Q: The target is a bacterial DUF5615 domain-containing protein: MKLLLDENMNPRFRHYLSAEHDVRSVGYMGWLGKVNGELLALARDEFDVLITLDQDMECQQNLTAEDVAVIVLRAGTDDINVLRTLAPQILERLHTIERGNFYSIPPKEQT

The starting minibinder is: SQREKDKDKLETLKYKLEDLGPAMGPSFALKAKNGSLTPVENSDYQKSKAAAIKYQKQYDAALAKIQAQ

Modelled complex:
């Protein structure tokens, strides 16, 4: 799959996914400083999944079936030592992921 | 340790600078100099250039901190 790392992601994170997937960062694409709606529009035709630390994106954006899937990492940090522990869960999610949906990793707790 | 955290910061900044290579490549730099970028392309290029200047300053400061330890 083609995976886009949002501007707030640690770019070192690419190496934990790139064995199986084509992973690019927003910086690599020259898309720094795009607001979320602009970024999603740019990613729609070039990527399958956007990975972000922006936990508010789900509340702010409505996705259609043509849009990328969005994985929100609930890590609370860009520390690579924390982020790398989430890579197996991301790789597992990618097997069942569907465009136009939000996914949280780790999953949100239910009250 | 603090030294390990400082090295991780340095490595992260190195990767941020390397990521900007394609967006600031010689082709884009030449087009920017010649005025042949579209307004959107020029805005994107200027943002990448500003980020590179910022990351380089942060990298140099982090390296100096590590070398002082």
């Amino acid at each position: 799959m083609k995976l886009l790392l949002d501007e707030n992601m640690n770019p070192r994170f690419r190496h934990y996914l790139s064995a199986e997937h084509d992973v690019r960062s927003v910086g690599y694409m020259g898309w720094l400083g795009k607001v979320n709606g602009e970024l999603l529009a740019l990613a729609r035709d070039e990527f399958d999944v956007l990975i972000t630390l922006d936990q508010d994106m789900e509340c702010q954006q409505n996705l259609t079936a043509e849009d990328v899937a969005v994985i929100v990492l609930r890590a609370g940090t860009d520390d690579i030592n924390v982020l790398r522990t989430l890579a197996p869960q991301i790789l597992e999610r990618l097997h069942t992921i569907e465009r136009g949906n939000f996914y949280s990793i780790p999953p949100k707790e239910q009250t | 340790s603090q030294r390990e955290k400082d090295k991780d910061k340095l490595e992260t900044l190195k990767y941020k600078l390397e990521d900007l290579g394609p967006a600031m490549g010689p082709s884009f730099a030449l087009k920017a100099k010649n005025g042949s970028l579209t307004p959107v392309e020029n805005s994107d290029y200027q943002k990448s250039k500003a980020a590179a200047i910022k990351y380089q300053k942060q990298y140099d400061a982090a390296l100096a901190k590590i070398q002082a330890q």

A: All structures and binding effects here are computed predictions, not measurements.

Q: What does E4A do, early in the binder's first helix?

A: Predicted binding is about the same. Neither glutamate nor alanine keeps up any contact with the target, so the starting design remains the parent, the best design so far.

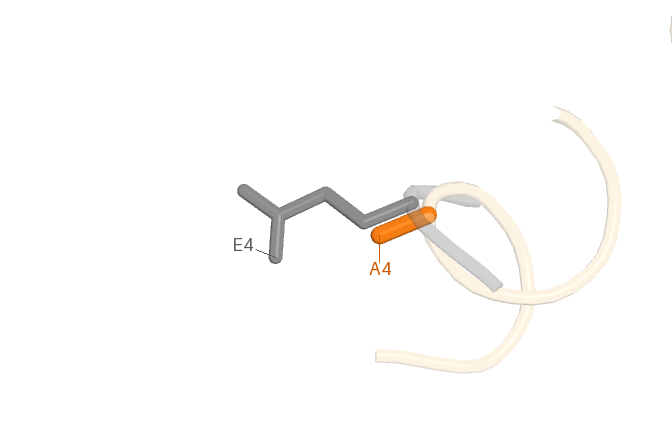
E4A has no target residue near enough to draw; close-ups show old side chains gray, new ones orange and target residues blue. Only one of the repeated predictions is pictured each time, with dashes for its possible hydrogen bonds; the text goes by what most predictions agree on, which may be fewer bonds.

Q: What about D19Y, further along that helix?

A: Predicted binding is weaker, and D19 stays. The aspartate hydrogen-bonds to target S25, while the tyrosine variant cannot be placed reliably. A bulky ring may be unable to reproduce that short polar link.

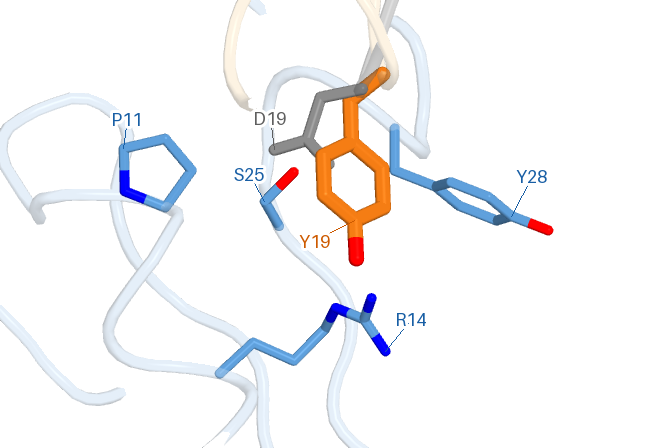
D19Y is overlaid on the parent's pose beside target P11, R14, S25 and Y28.

Q: And K47F, in the binder's second helix?

A: This weakens predicted binding and is dropped. The lysine only grazes target L32 and G33, yet with phenylalanine the binder's position becomes uncertain. Such light contacts do not explain the loss.

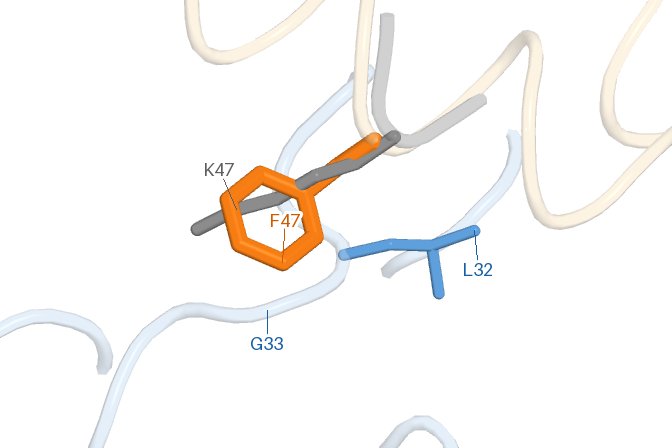
K47F is shown with target L32 and G33.

Q: How does D44H fare, one turn away?

A: It is predicted to bind more weakly, so D44 stays. The aspartate forms a salt bridge with target K34, which a mostly neutral histidine would probably lose. The variant has no dependable bound structure to confirm this.

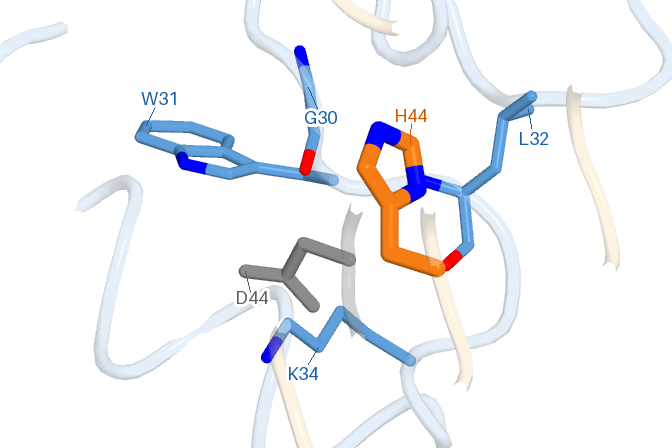
D44H appears beside target G30, W31, L32 and K34.

Q: Back in the first helix, what does Y15T do?

A: Predicted binding is much stronger, and this variant becomes the parent. Tyrosine rests against target P11, R12 and H15. Threonine keeps the P11 and R12 contacts, and binder D19 now lies against target Y28. The smaller side chain may let the helix settle better in this design.

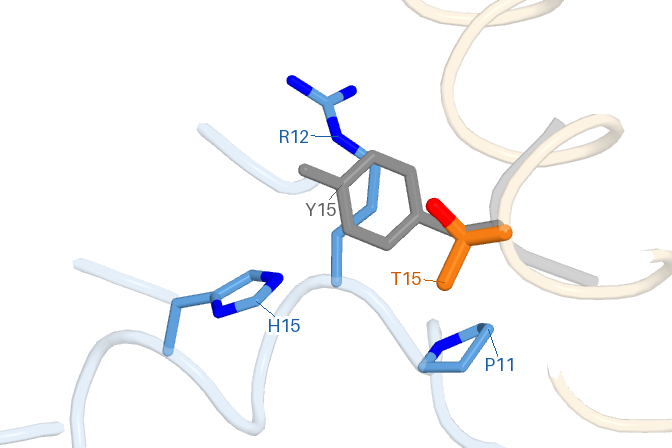
Y15T is shown against target P11, R12 and H15.

Q: With T15 in place, what about K47Q?

A: Predicted binding is much weaker, so the lysine stays. Its glancing contact with target L32 and G33 gives way to an unresolved binding position. Glutamine and phenylalanine both remove a positive charge, which may matter, though no acidic partner is evident.

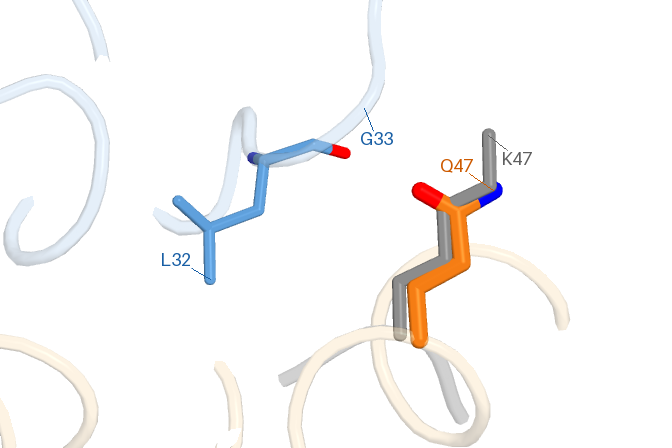
K47Q is laid onto the parent's pose near target L32 and G33.

Q: What happens with P26R, in the first helix?

A: The variant is predicted to bind much more weakly and is set aside. The proline has no lasting target contact, and with arginine the binder finds no clear placement. The contacts leave the cause open.

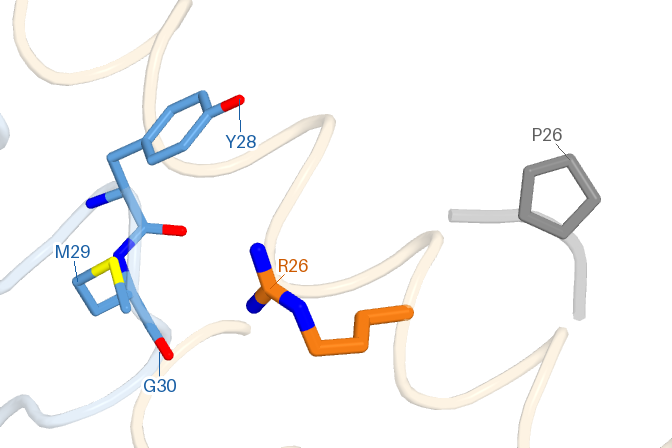
P26R is superimposed on the parent's pose by target Y28, M29 and G30.

Q: What about T15E/F28E/K47R, spanning both helices?

A: Predicted binding is stronger, and all three carry forward. Like threonine, binder E15 touches target P11 and R12, but it also reaches target H15 and hydrogen-bonds to it. Binder R47 hydrogen-bonds to the backbone of target L32, though it sits near the similarly charged target K34. Binder position 28 has no steady contact either way, and binder L20 loses its packing with target G27 and L32. The new hydrogen bonds plausibly help, but no single mutation can take the credit.

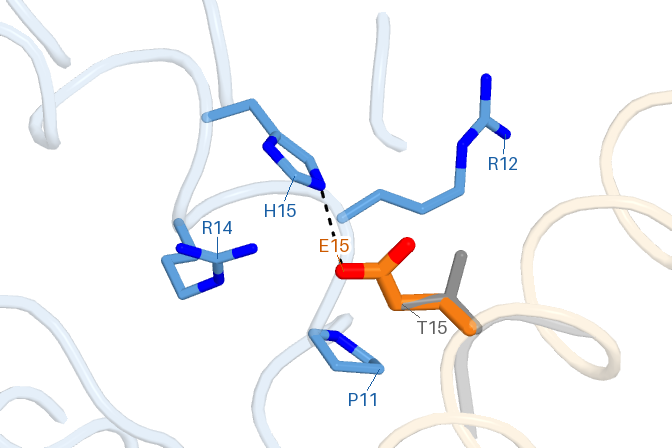
T15E is shown among target P11, R12, R14 and H15.

Q: How does E15Y/P22A/A23F compare, all in the first helix?

A: Predicted binding is essentially unchanged, so the parent stands. Binder Y15 keeps the glutamate's contacts and adds target R14, while binder A22 still meets target Y28. Binder position 23 trades a backbone hydrogen bond with Y28 for packing against target M29 and G30, and binder L20 regains target L32. Broader contact brings no net gain here.

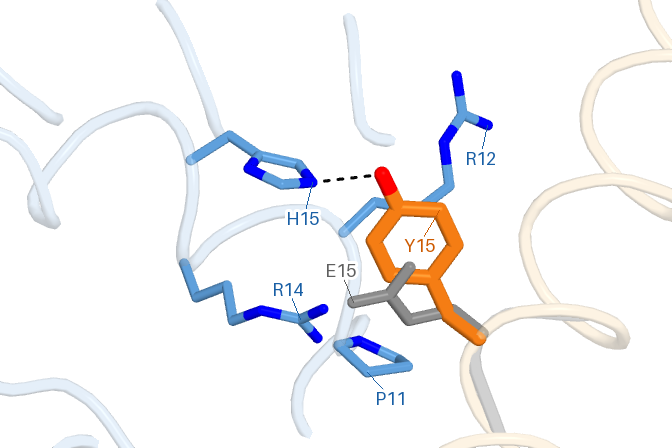
E15Y is drawn with target P11, R12, R14 and H15.

Q: What does P26R do on the current parent?

A: Here it strengthens predicted binding and is kept. Where proline made no steady contact, arginine hydrogen-bonds to the backbone of target Y28. Binder T12 also gains packing against target N10, and binder L20 against target G27. The two P26R variants differ only by T15E/F28E/K47R, so the arginine's value depends on that background, perhaps through how the helix sits.

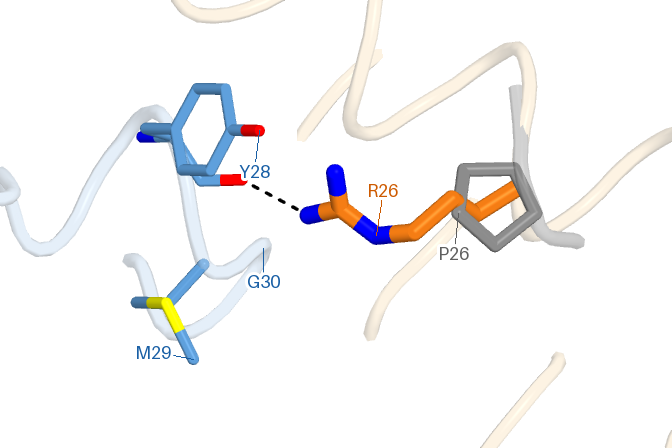
P26R is shown beside target Y28, M29 and G30.

Q: And E11K/E15N/V40D?

A: Predicted binding is much weaker, and the parent is retained. In the parent, binder E11 lies against target R12, binder E15 now forms a salt bridge with target R14, and V40 in the second helix skims target K34. The variant's arrangement is uncertain, but losing two acids and putting lysine near the target's arginines probably spoils the charge match.

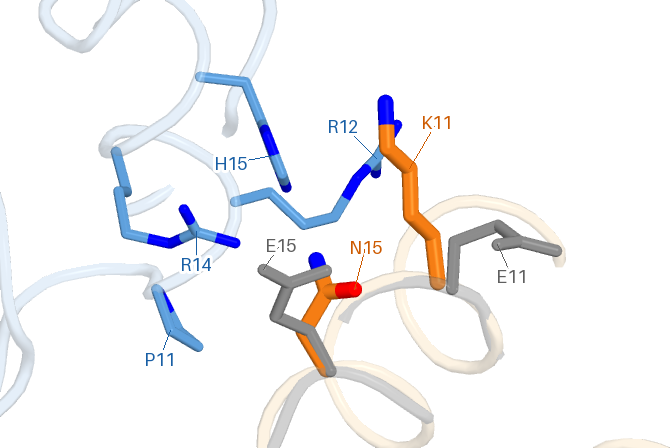
E15N and E11K are overlaid on the parent's pose near target P11, R12, R14 and H15.

Q: What comes of E11H/L20F/P22L, along the first helix?

A: Much weaker binding is predicted, so none is kept. The original residues rest on target R12, G27 and Y28, respectively, and no trustworthy complex emerges for their replacements. Phenylalanine might crowd the backbone at G27, but the three effects cannot be separated.

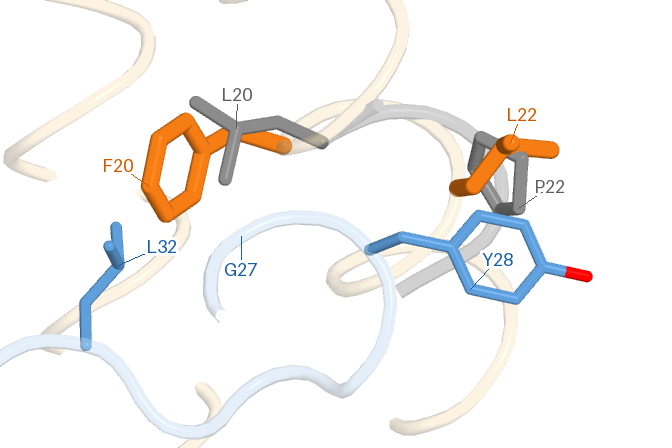
P22L and L20F are laid onto the parent's pose by target G27, Y28 and L32.

Q: How about D8Y/E15R/D44S?

A: This variant is dropped, with much weaker predicted binding. Binder D8, in the first helix, forms a salt bridge with target R12, as binder E15 and D44 do with target R14 and K34. All three acids go, and the incoming arginine may be repelled. The binder's position is too uncertain to say more.

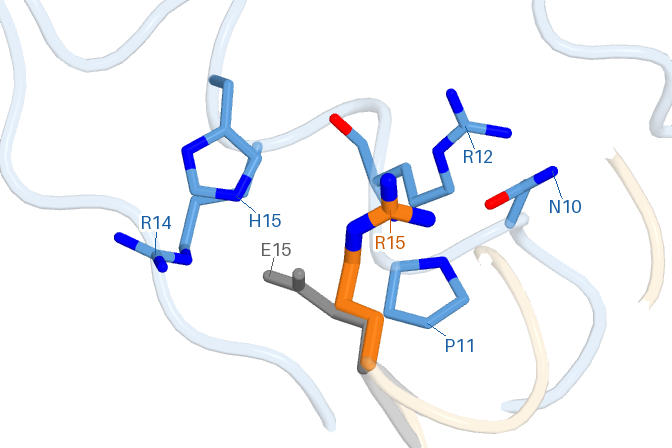
E15R is superimposed on the parent's pose among target N10, P11, R12, R14 and H15.

Q: What does E11M/D19L/P22D give?

A: Predicted binding is weaker, leaving the parent in place. Binder M11 and D22 still touch target R12 and Y28, respectively. Binder L19 nestles against target P11, R14 and Y28 but loses the hydrogen bond to target S25, and neighboring contacts shift. Together with D19Y, this suggests that added bulk is a poor substitute for that bond.

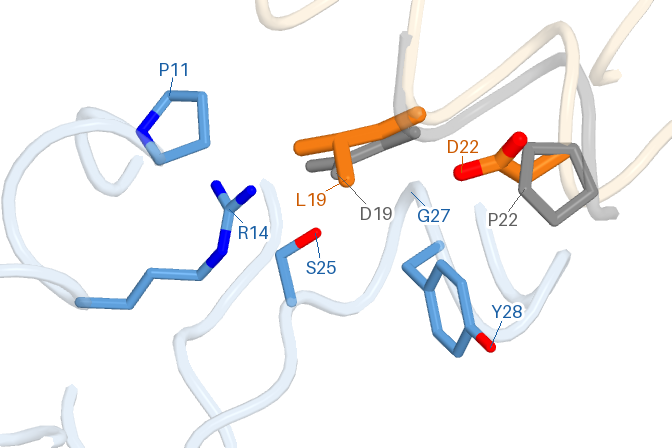
D19L and P22D are shown with target P11, R14, S25, G27 and Y28.

Q: And D8Y/D19N/R47V?

A: Predicted binding becomes much weaker, so the parent stays. Binder D8 normally engages target R12 and N81, and binder D19 meets target S25 and Y28. Valine removes binder R47's charge from beside target K34, but any relief seems outweighed, perhaps by the lost acids. The new contacts cannot be assigned reliably.

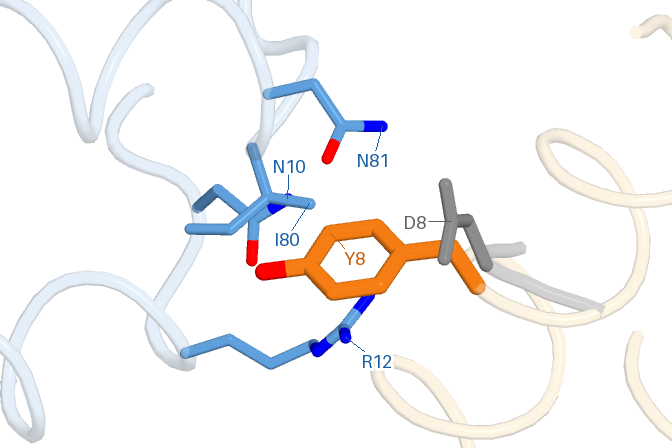
D8Y is overlaid on the parent's pose near target N10, R12, I80 and N81.

Q: What does E15I do alone?

A: It gives weaker predicted binding, and E15 stays. Isoleucine still touches target P11 and R12 but loses the salt bridge to target R14 and the hydrogen bond to target H15. Binder D19 picks up R14, while binder D8 loses its hydrogen bonds to target R12 and N81. In this parent, glutamate's polar tip appears to supply something packing alone does not.

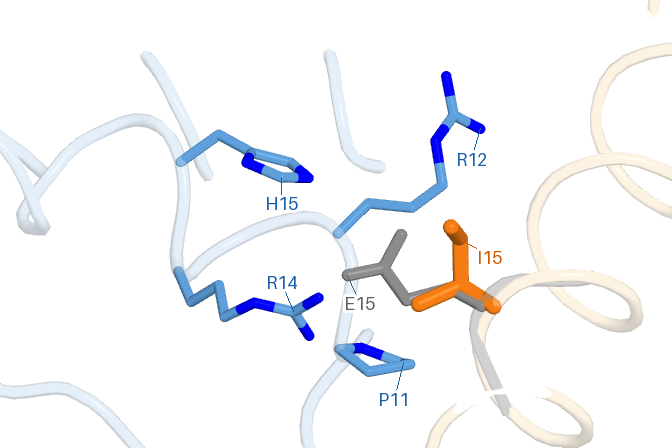
E15I appears beside target P11, R12, R14 and H15.

Q: How does D8L/P22L/D44T fare?

A: It is predicted to bind much more weakly and is discarded. Binder L8 only brushes target D79, I80 and N81, binder T44 rests on target G30, and binder L22 keeps the contact with target Y28. The salt bridges to target R12 and K34 are gone, a likely cause. Binder E11 and E15 also lose hold of target R12 and H15, respectively.

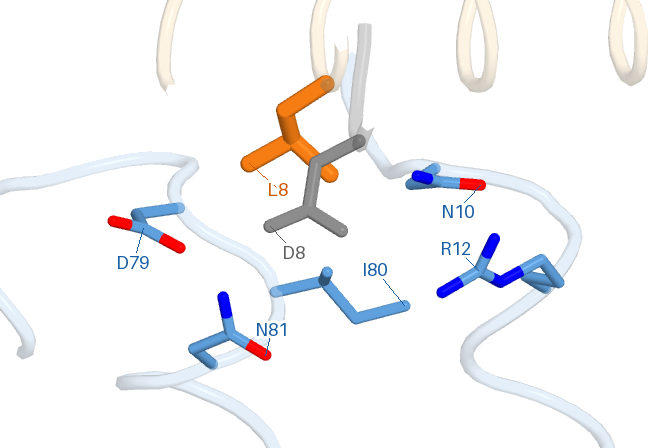
D8L is shown with target N10, R12, D79, I80 and N81.

Q: What about E11D/E15K/D44T?

A: Predicted binding is much weaker, and the parent is unchanged. No clear binding position emerges. Lysine reverses the charge facing target R14, threonine cannot form a salt bridge with target K34, and the shorter aspartate may reach target R12 less well. Any of these could contribute.

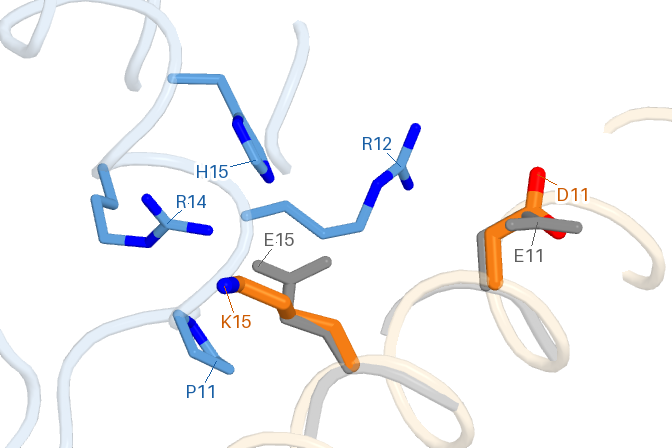
E15K and E11D are laid onto the parent's pose by target P11, R12, R14 and H15.

Q: Which design comes out best overall?

A: The one carrying Y15E/P26R/F28E/K47R, with a confidently modelled interface and much stronger predicted binding than the start: SQREKDKDKLETLKEKLEDLGPAMGRSEALKAKNGSLTPVENSDYQRSKAAAIKYQKQYDAALAKIQAQ

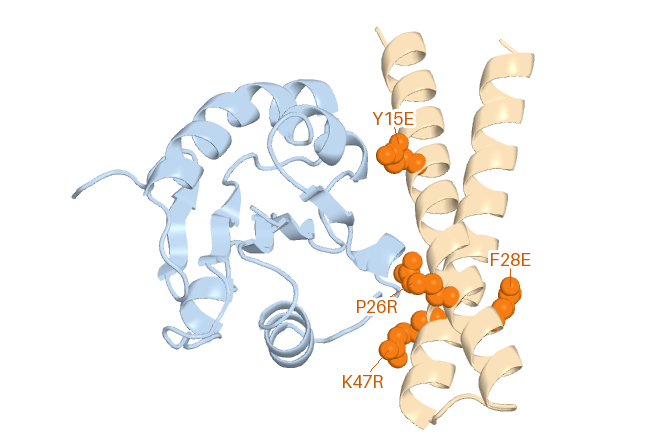
The final complex shows the target in pale blue and the binder in pale orange, with side chains changed from the start as orange spheres.

Q: What does this target want from a binder?

A: The predictions favor acids facing its basic residues: binder D8 at target R12, E15 at target R14 and H15, and D44 at target K34. Binder position 15 has some latitude, since threonine improves on the starting tyrosine and tyrosine is tolerated in a later combination.

They also favor hydrogen bonds from binder T12 to target N10, from a short acidic D19 to target S25, and from R26 to the backbone of target Y28, although R26 helps only once E15, E28 and R47 are present. Binder E11, K16, L20 and P22 supply packing against target R12, P11, G27 and Y28, respectively. Binder position 47 does best with lysine or arginine, for unclear reasons.

The predictions argue against replacing the binder's aspartates at 8, 19 and 44, or putting positive charge at 11 or 15, though much of that evidence comes from combined mutations.